# Side-chain replacements in a minibinder against UPF0102 protein SMC1_02305

The target was the bacterial UPF0102 protein SMC1_02305.

Target sequence: MRSCRLGGQHNRALGNAGEELAVRWLTDHGFRVVARNLRTSYGELDVVAEKNGHVHVVEVKTRSGIGYGSPLEAIDHRKQEHLRRSTMAALAAGVPGLTRPTRGIHIDAMSILMSDGAAPCIEFLEDVLA

Starting binder sequence: GRLVTLSLVDEDGEIIVSLRFRIPEYVYSLLMSSEYDPELRRQVNELMERIQREALEIIEENPNISEDELREIIMRKFIEGMEEIRRSRQ

Computed backbone of the complex, before any changes:
């Protein structure tokens, strides 16, 4: 398949399209996705996946080359704390389909850049929270 | 170094190329900082678009290029581009 432009993709809701691409990407890279938009008492987790007995909580950000919004507040301690708490709450309550016991828990980040006239570009960063 | 995977996908979501490589810690830190600095993120996005175009050109011009060769080329372009961004912000 030759390189193609992004006809119409960034006219869609970026978050929804990005999460679908993220799940496909994870599956293609050997992850088994077990939950999407998993609600917890501390917030939602975008994607929960498993690879080689390890649990990966993947935060997905979809960005446009034009109209790119504000950055994440960050990786500041408040957002980090919500993400850690949501992850722990989900594991304590049990996520159907997860292998137990887990060999490790990872919080990863996926950035999906959707640009006019270009194929999407994905950057996947492992273990973004210490 | 820290691991990053850079992937290009087509309009149907099929992976054209996916390259995993290690980057120096200072490059990783800059990349993470871009999540809360709009101008930095814009510069990184522009770099990624250039790398995407260059990667596709390399593949078209060298259809028999090995994944290892392509990974090395793209890793160098990424690290050098991030360093240029870092220097431009001093």
């Amino acid at each position: 398949m030759r390189s193609c432009r992004l006809g119409g993709q960034h006219n869609r809701a970026l978050g929804n399209a990005g999460e679908e691409l993220a799940v496909r990407w994870l599956t293609d890279h050997g992850f088994r996705v077990v939950a999407r938009n998993l609600r917890t008492s501390y917030g939602e987790l975008d994607v929960v996946a498993e690879k080689n007995g390890h649990v990966h909580v993947v935060e997905v950000k979809t960005r446009s080359g034009i109209g790119y919004g504000s950055p994440l507040e960050a990786i500041d301690h408040r957002k980090q704390e919500h993400l850690r708490r949501s992850t722990m709450a989900a594991l304590a309550a049990g996520v159907p389909g997860l292998t137990r016991p887990t060999r490790g828990i990872h919080i990863d980040a996926m950035s999906i850049l959707m640009s006019d006239g270009a194929a999407p570009c994905i950057e996947f960063l492992e273990d973004v929270l210490a | 170094g820290r691991l990053v995977t850079l992937s290009l996908v087509d309009e149907d979501g099929e992976i054209i190329v996916s390259l995993r490589f290690r980057i120096p810690e200072y490059v990783y830190s800059l990349l993470m900082s871009s999540e809360y600095d709009p101008e930095l993120r814009r510069q990184v996005n522009e770099l990624m678009e250039r790398i995407q175009r260059e990667a596709l050109e390399i593949i078209e011009e060298n259809p028999n290029i090995s994944e290892d060769e392509l990974r090395e080329i793209i890793m160098r372009k990424f690290i050098e581009g991030m360093e240029e961004i870092r220097r431009s912000r001093q």

All structures were computer models, and all effects on binding were predicted from them, not measured.

## L6M and E11F

In predicted binding, the L6M/E11F mutant underperformed the starting design, which remained the incumbent. In the binder's first strand, Leu6 had rested against target Glu123, which methionine only grazed. Phe11 gave a previously unengaged binder loop position contacts with target Gly117, Ala118 and Ala119, but the added contact brought no net benefit.

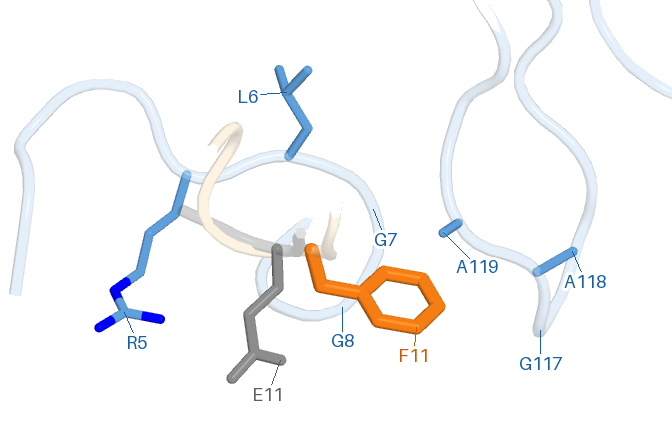
E11F near target Gly117, Ala118 and Ala119, with the old side chain gray, the new one orange and target residues blue. Dashes in these pictures mark polar contacts in a single prediction; the description keeps to bonds found in a majority of the models.

## E35D

Modelled binding after E35D remained comparable, and the incumbent stayed. Glu35, in the binder's first helix, had formed a salt bridge with target Arg63. The shorter aspartate kept the negative charge and paired with both Lys61 and Arg63, suggesting that either acid suited this basic patch.

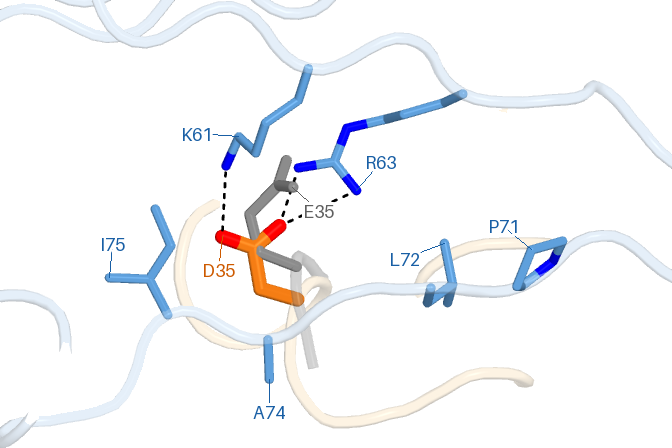
E35D with target Lys61 and Arg63.

## E35L and R41Y

The predicted effect of E35L with R41Y was much weaker binding. Leucine gave up the binder's salt bridge to target Arg63. In the second helix, tyrosine removed a positive charge close to that arginine and hydrogen-bonded to the backbone of target Ser64. Losing the acid may have outweighed this relief, though neither replacement was tested alone.

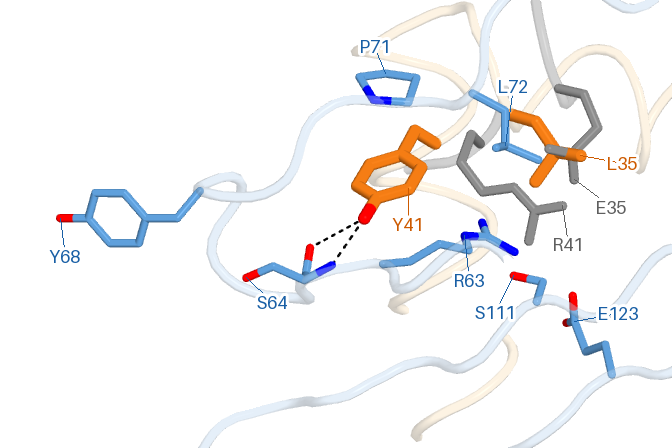
R41Y and E35L with target Arg63, Ser64, Leu72 and Ser111.

## L6I and M48F

The L6I/M48F mutant was flagged for a predicted loss of affinity. Phe48, in the binder's second helix, kept methionine's contact with target Cys121 and also reached Glu123. The first strand, however, loosened: Ile6 no longer lay against target Glu123, and binder Leu8 and Val9 lost their packing with target Cys121 and Leu21, respectively.

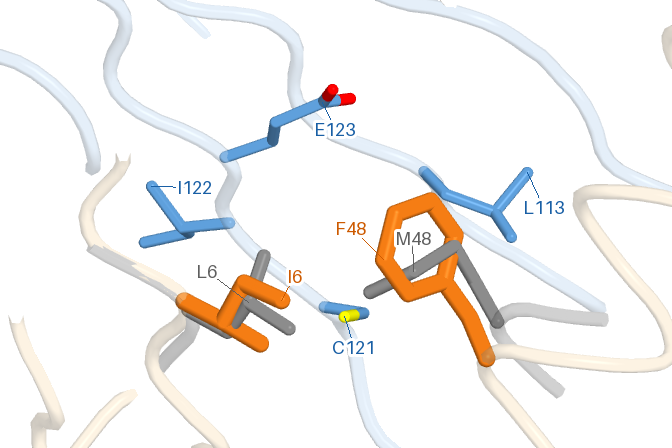
M48F and L6I with target Cys121, Ile122 and Glu123.

## G13K and Y36W

For G13K with Y36W, the upshot was far worse predicted binding. Gly13, in the binder's second strand, had skimmed target Leu21 and Arg24, while Tyr36 in the first helix had leaned on target Ala74. Both replacements added bulk, but the mutant could not be placed reliably on the target, leaving the cause unresolved.

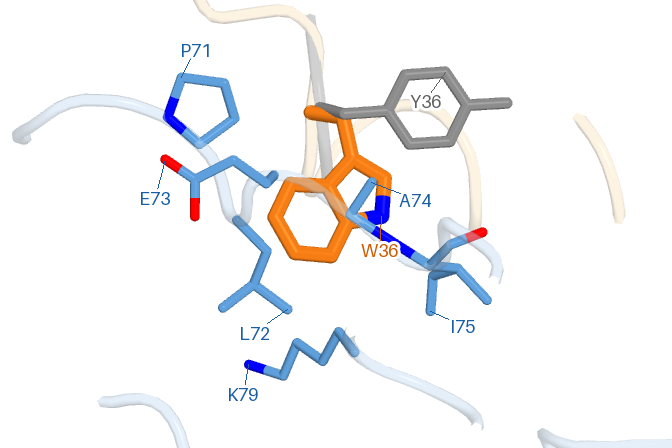
Y36W laid onto the earlier design's pose, near target Ala74 and Ile75.

## S7Y

The S7Y mutant fell far short of the incumbent in computed binding. Ser7, in the binder's first strand, had nestled against target Trp25 and hydrogen-bonded to it, while its backbone paired with target Ile122. No dependable complex emerged with tyrosine, plausibly because the ring was too large for a site where the two backbones met.

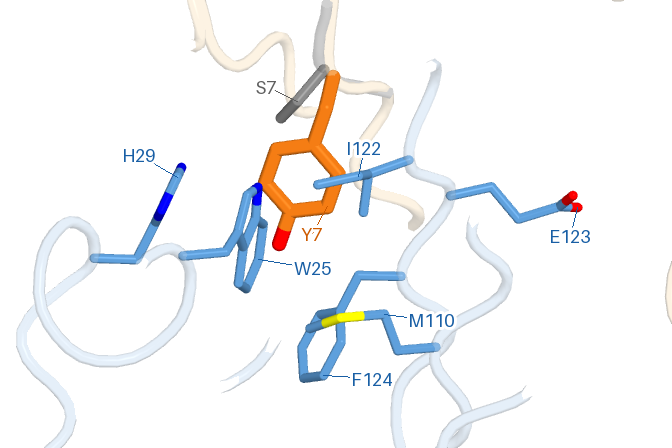
S7Y laid onto the earlier design's pose, beside target Trp25, His29 and Ile122.

## S7A and I15L

Predicted binding after S7A and I15L deteriorated sharply, and the binder's placement became uncertain. Alanine lacked the hydroxyl that had bonded to target Trp25, and leucine reshaped a second-strand side chain that had met target Asp28 and His29. Smallness alone may not have sufficed at binder position 7, although I15L could also have been responsible.

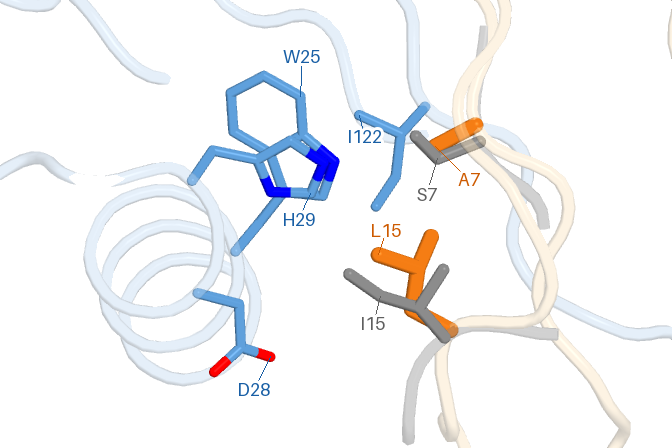
S7A and I15L with target Trp25, Asp28, His29 and Ile122.

## L6D

The expected effect of L6D was much weaker binding. Binder Leu6 had lain against target Glu123, and the mutant yielded no trustworthy bound arrangement. A carboxylate here would probably have repelled that glutamate and been costly to shield from water.

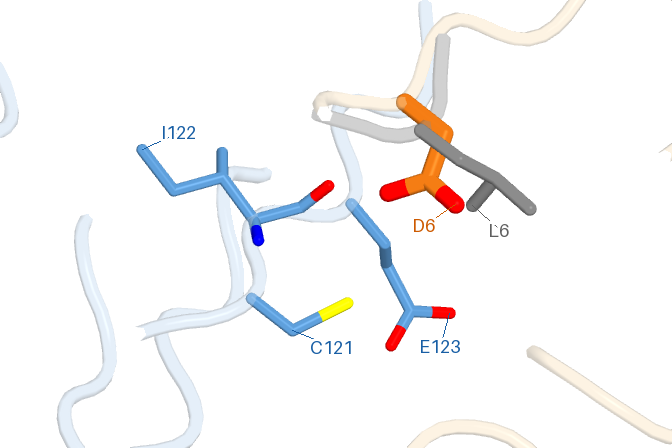
L6D laid onto the earlier design's pose, beside target Cys121, Ile122 and Glu123.

## E35D and E49M

E35D with E49M registered a predicted gain in affinity, and this mutant became the incumbent. Binder Asp35 again bridged target Lys61 and Arg63. In the binder's second helix, Glu49 had contacted target Leu113 and hydrogen-bonded to Ser115, whereas methionine only brushed them and Gly65. Since E35D alone had been neutral, the gain appeared to need E49M, but those faint contacts did not explain it.

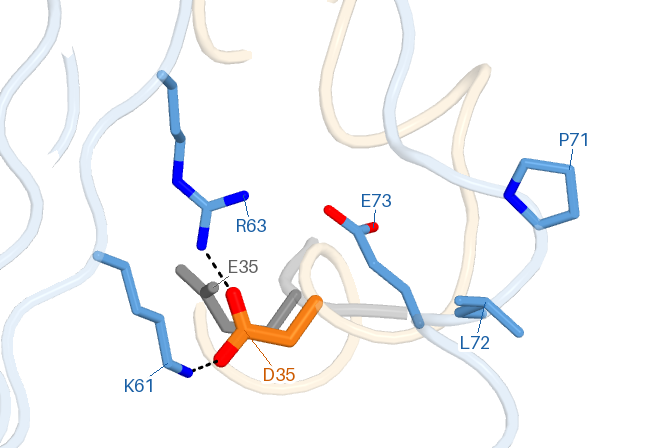
E35D with target Lys61, Arg63 and Leu72.

## N45D

With N45D, the verdict was better predicted binding, and the replacement was carried forward. Asn45, in the binder's second helix, had sat against target Leu113. Aspartate kept that contact, reached target Ile66 and formed a salt bridge with Arg63, which binder Asp35 relinquished. The new pairing apparently outweighed both that loss and the nearby negative charge of target Glu123.

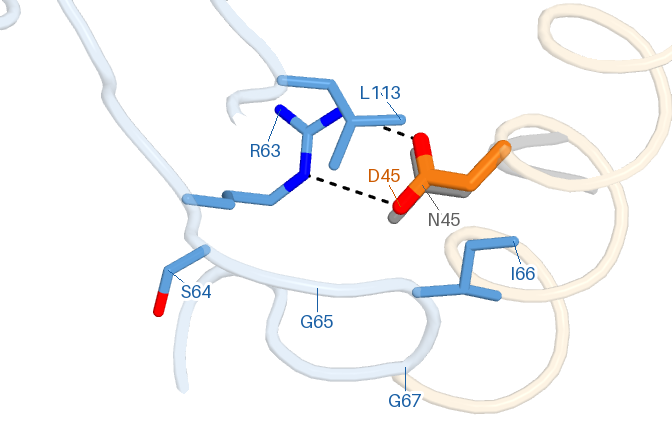
N45D with target Arg63, Ile66 and Leu113.

## Y28H and A55G

The Y28H/A55G mutant outperformed the incumbent in modelled binding and took its place. His28, in the binder's first helix, lay against target Leu125 as tyrosine had, while position 55 in the second helix made no lasting target contact before or after. Elsewhere, binder Ser18 and Met49 gained packing with target His29 and Cys121, respectively, as some first-strand contacts lapsed. Neither replacement could be credited separately.

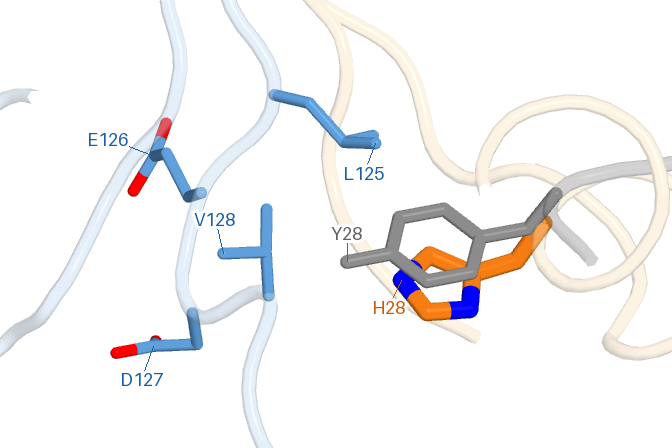
Y28H with target Leu125, Glu126, Asp127 and Val128.

## L6A and M48I

Computed binding after L6A and M48I was little changed, and the pair was not kept. Binder Ala6 scarcely reached target Glu123, but Ile48 met that residue while retaining target Cys121. The helix may have compensated for the trimmed strand; in this pairing, at least, leucine was dispensable.

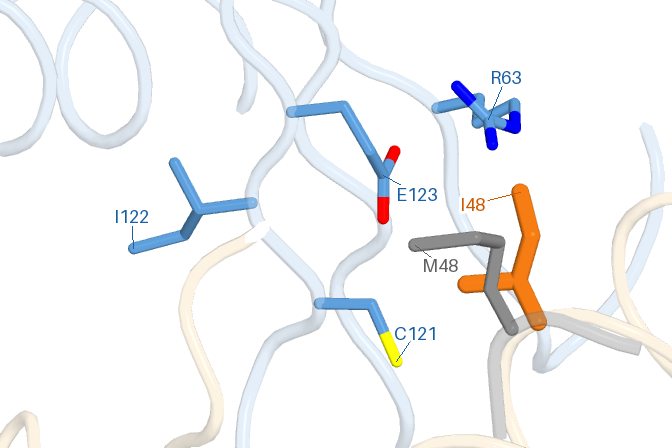
M48I with target Cys121, Ile122 and Glu123.

## V44H

V44H was expected to make binding neither stronger nor weaker, so the incumbent stood. In the binder's second helix, histidine turned valine's glancing contact with target Glu123 into a hydrogen bond. Binder Arg41 meanwhile lost its salt bridge to the same glutamate, suggesting that one polar partner had merely displaced another.

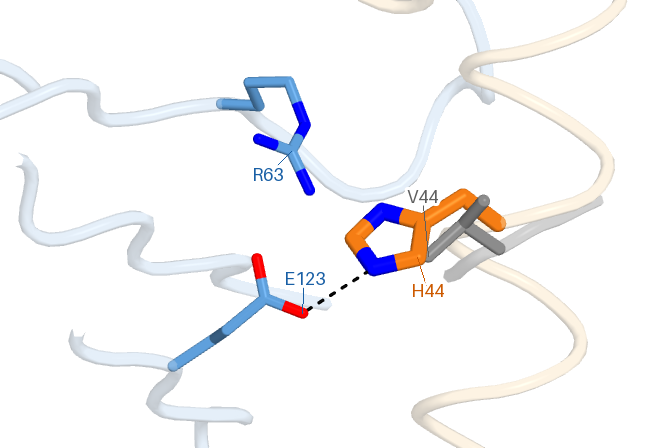
V44H with target Arg63 and Glu123.

## R20Y and H28I

R20Y with H28I raised a flag for a large predicted loss of affinity. Arg20, in the binder's second strand, had formed a salt bridge with target Glu126, whereas tyrosine found no steady partner. Binder Ile28 preserved the contact with target Leu125. Lost charge pairing was a plausible cause, especially as binder Arg41 also released target Glu123, but the replacements were not separated.

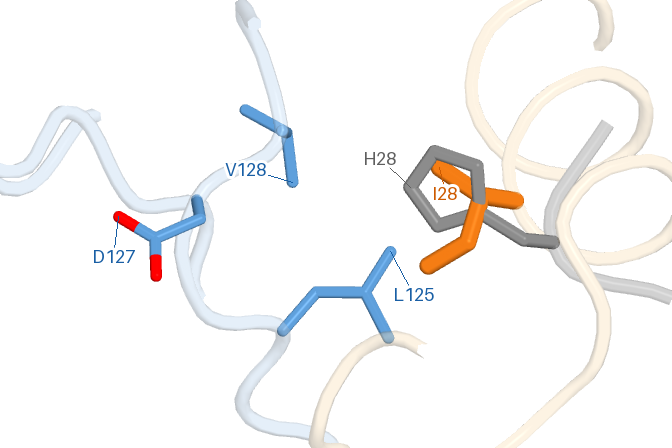
H28I with target Leu125, Asp127 and Val128.

## S7E

The result for S7E was far poorer predicted binding. Binder Glu7 hydrogen-bonded to target Trp25 and His29, yet serine's backbone bond to target Ile122 disappeared. Accommodating the longer side chain probably disturbed the strand pairing, at a cost that new side-chain contacts could not repay.

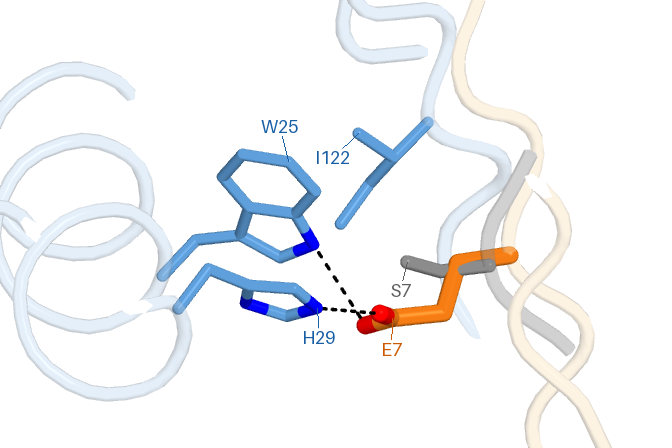
S7E with target Trp25, His29 and Ile122.

## S18H and H28Q

The S18H/H28Q mutant trailed the incumbent in predicted binding. In the binder's second strand, His18 lay against target Trp25 and His29 but lacked serine's hydrogen bond to the latter. Binder Gln28 lost hold of target Leu125, as did binder Val4. Either site could have accounted for the decline.

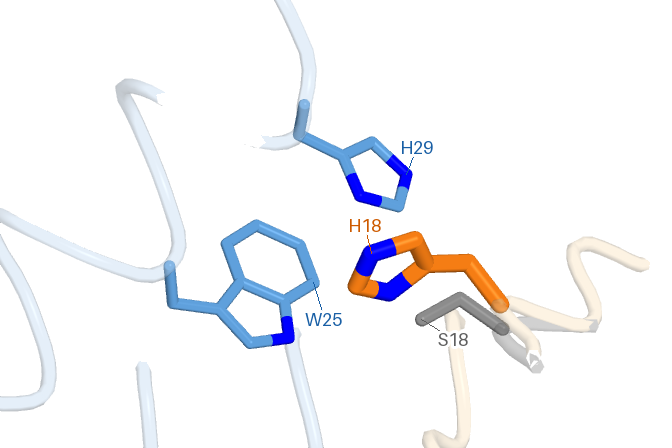
S18H with target Trp25 and His29.

## L6I and S7E

Modelled binding after L6I and S7E worsened greatly. Binder Ile6 gave up leucine's packing with target Glu123, and binder Glu7 again bonded to target Trp25 and His29 without the backbone link to Ile122. S7E alone had produced a large predicted loss, and isoleucine offered no rescue.

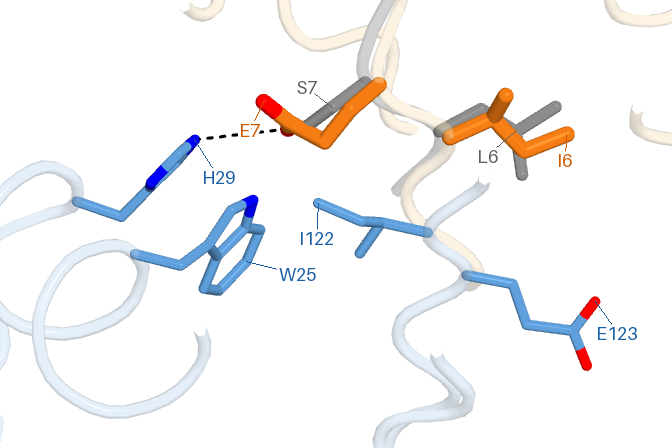
S7E and L6I with target Trp25, His29, Ile122 and Glu123.

## Y36K and R42E

The predicted effect of Y36K with R42E was essentially unchanged binding, and the incumbent was retained. Binder Tyr36 had by now only a marginal contact with target Asp76, and lysine settled against target Ala74. Position 42, in the binder's second helix, had no persistent target partner in either form. Both sites seemed peripheral.

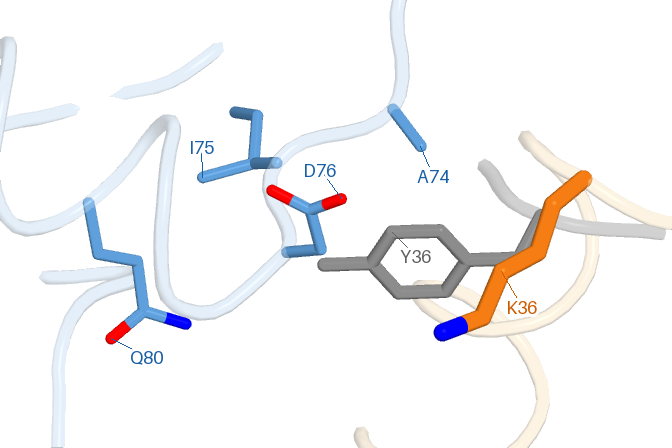
Y36K with target Ala74, Ile75, Asp76 and Gln80.

## The design carrying Y28H, E35D, N45D, E49M and A55G

The best design overall combined these five replacements. It was predicted to bind far better than the starting design, through a confidently modelled interface.

Final binder sequence: GRLVTLSLVDEDGEIIVSLRFRIPEYVHSLLMSSDYDPELRRQVDELMMRIQREGLEIIEENPNISEDELREIIMRKFIEGMEEIRRSRQ

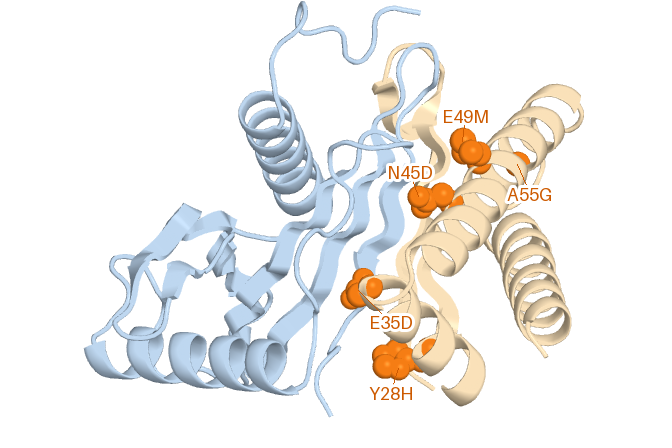
The whole final complex, with the target pale blue, the binder pale orange and side chains that differ from the start as orange spheres.

## What the predictions favored

The predictions favored an intact strand pairing, with the backbones of binder Leu3, Thr5 and Ser7 bonded to target Glu126, Phe124 and Ile122, respectively. Binder position 7 appeared to need a small, hydrogen-bonding side chain beside target Trp25. On the second strand, the preferred binder kept Ser18 bonded to target His29 and a positive Arg20 opposite target Glu126.

From the helices, the models favored short acids at binder positions 35 and 45, facing target Lys61 and Arg63; N45D was the only replacement to yield a predicted gain on its own. Packing completed the site, with binder His28 and Leu31 against target Leu125, and the nonpolar Met48 and Met49 over the target's Leu113 and Cys121 patch.

The clearest things to avoid in the binder were a large side chain at position 7 and an acid at position 6. Paired replacements also argued, less directly, against removing the charge at 20 or 35 and against enlarging 13 and 36 together. Extra contacts were generally not predicted to help when they came at the expense of backbone pairing or complementary charge.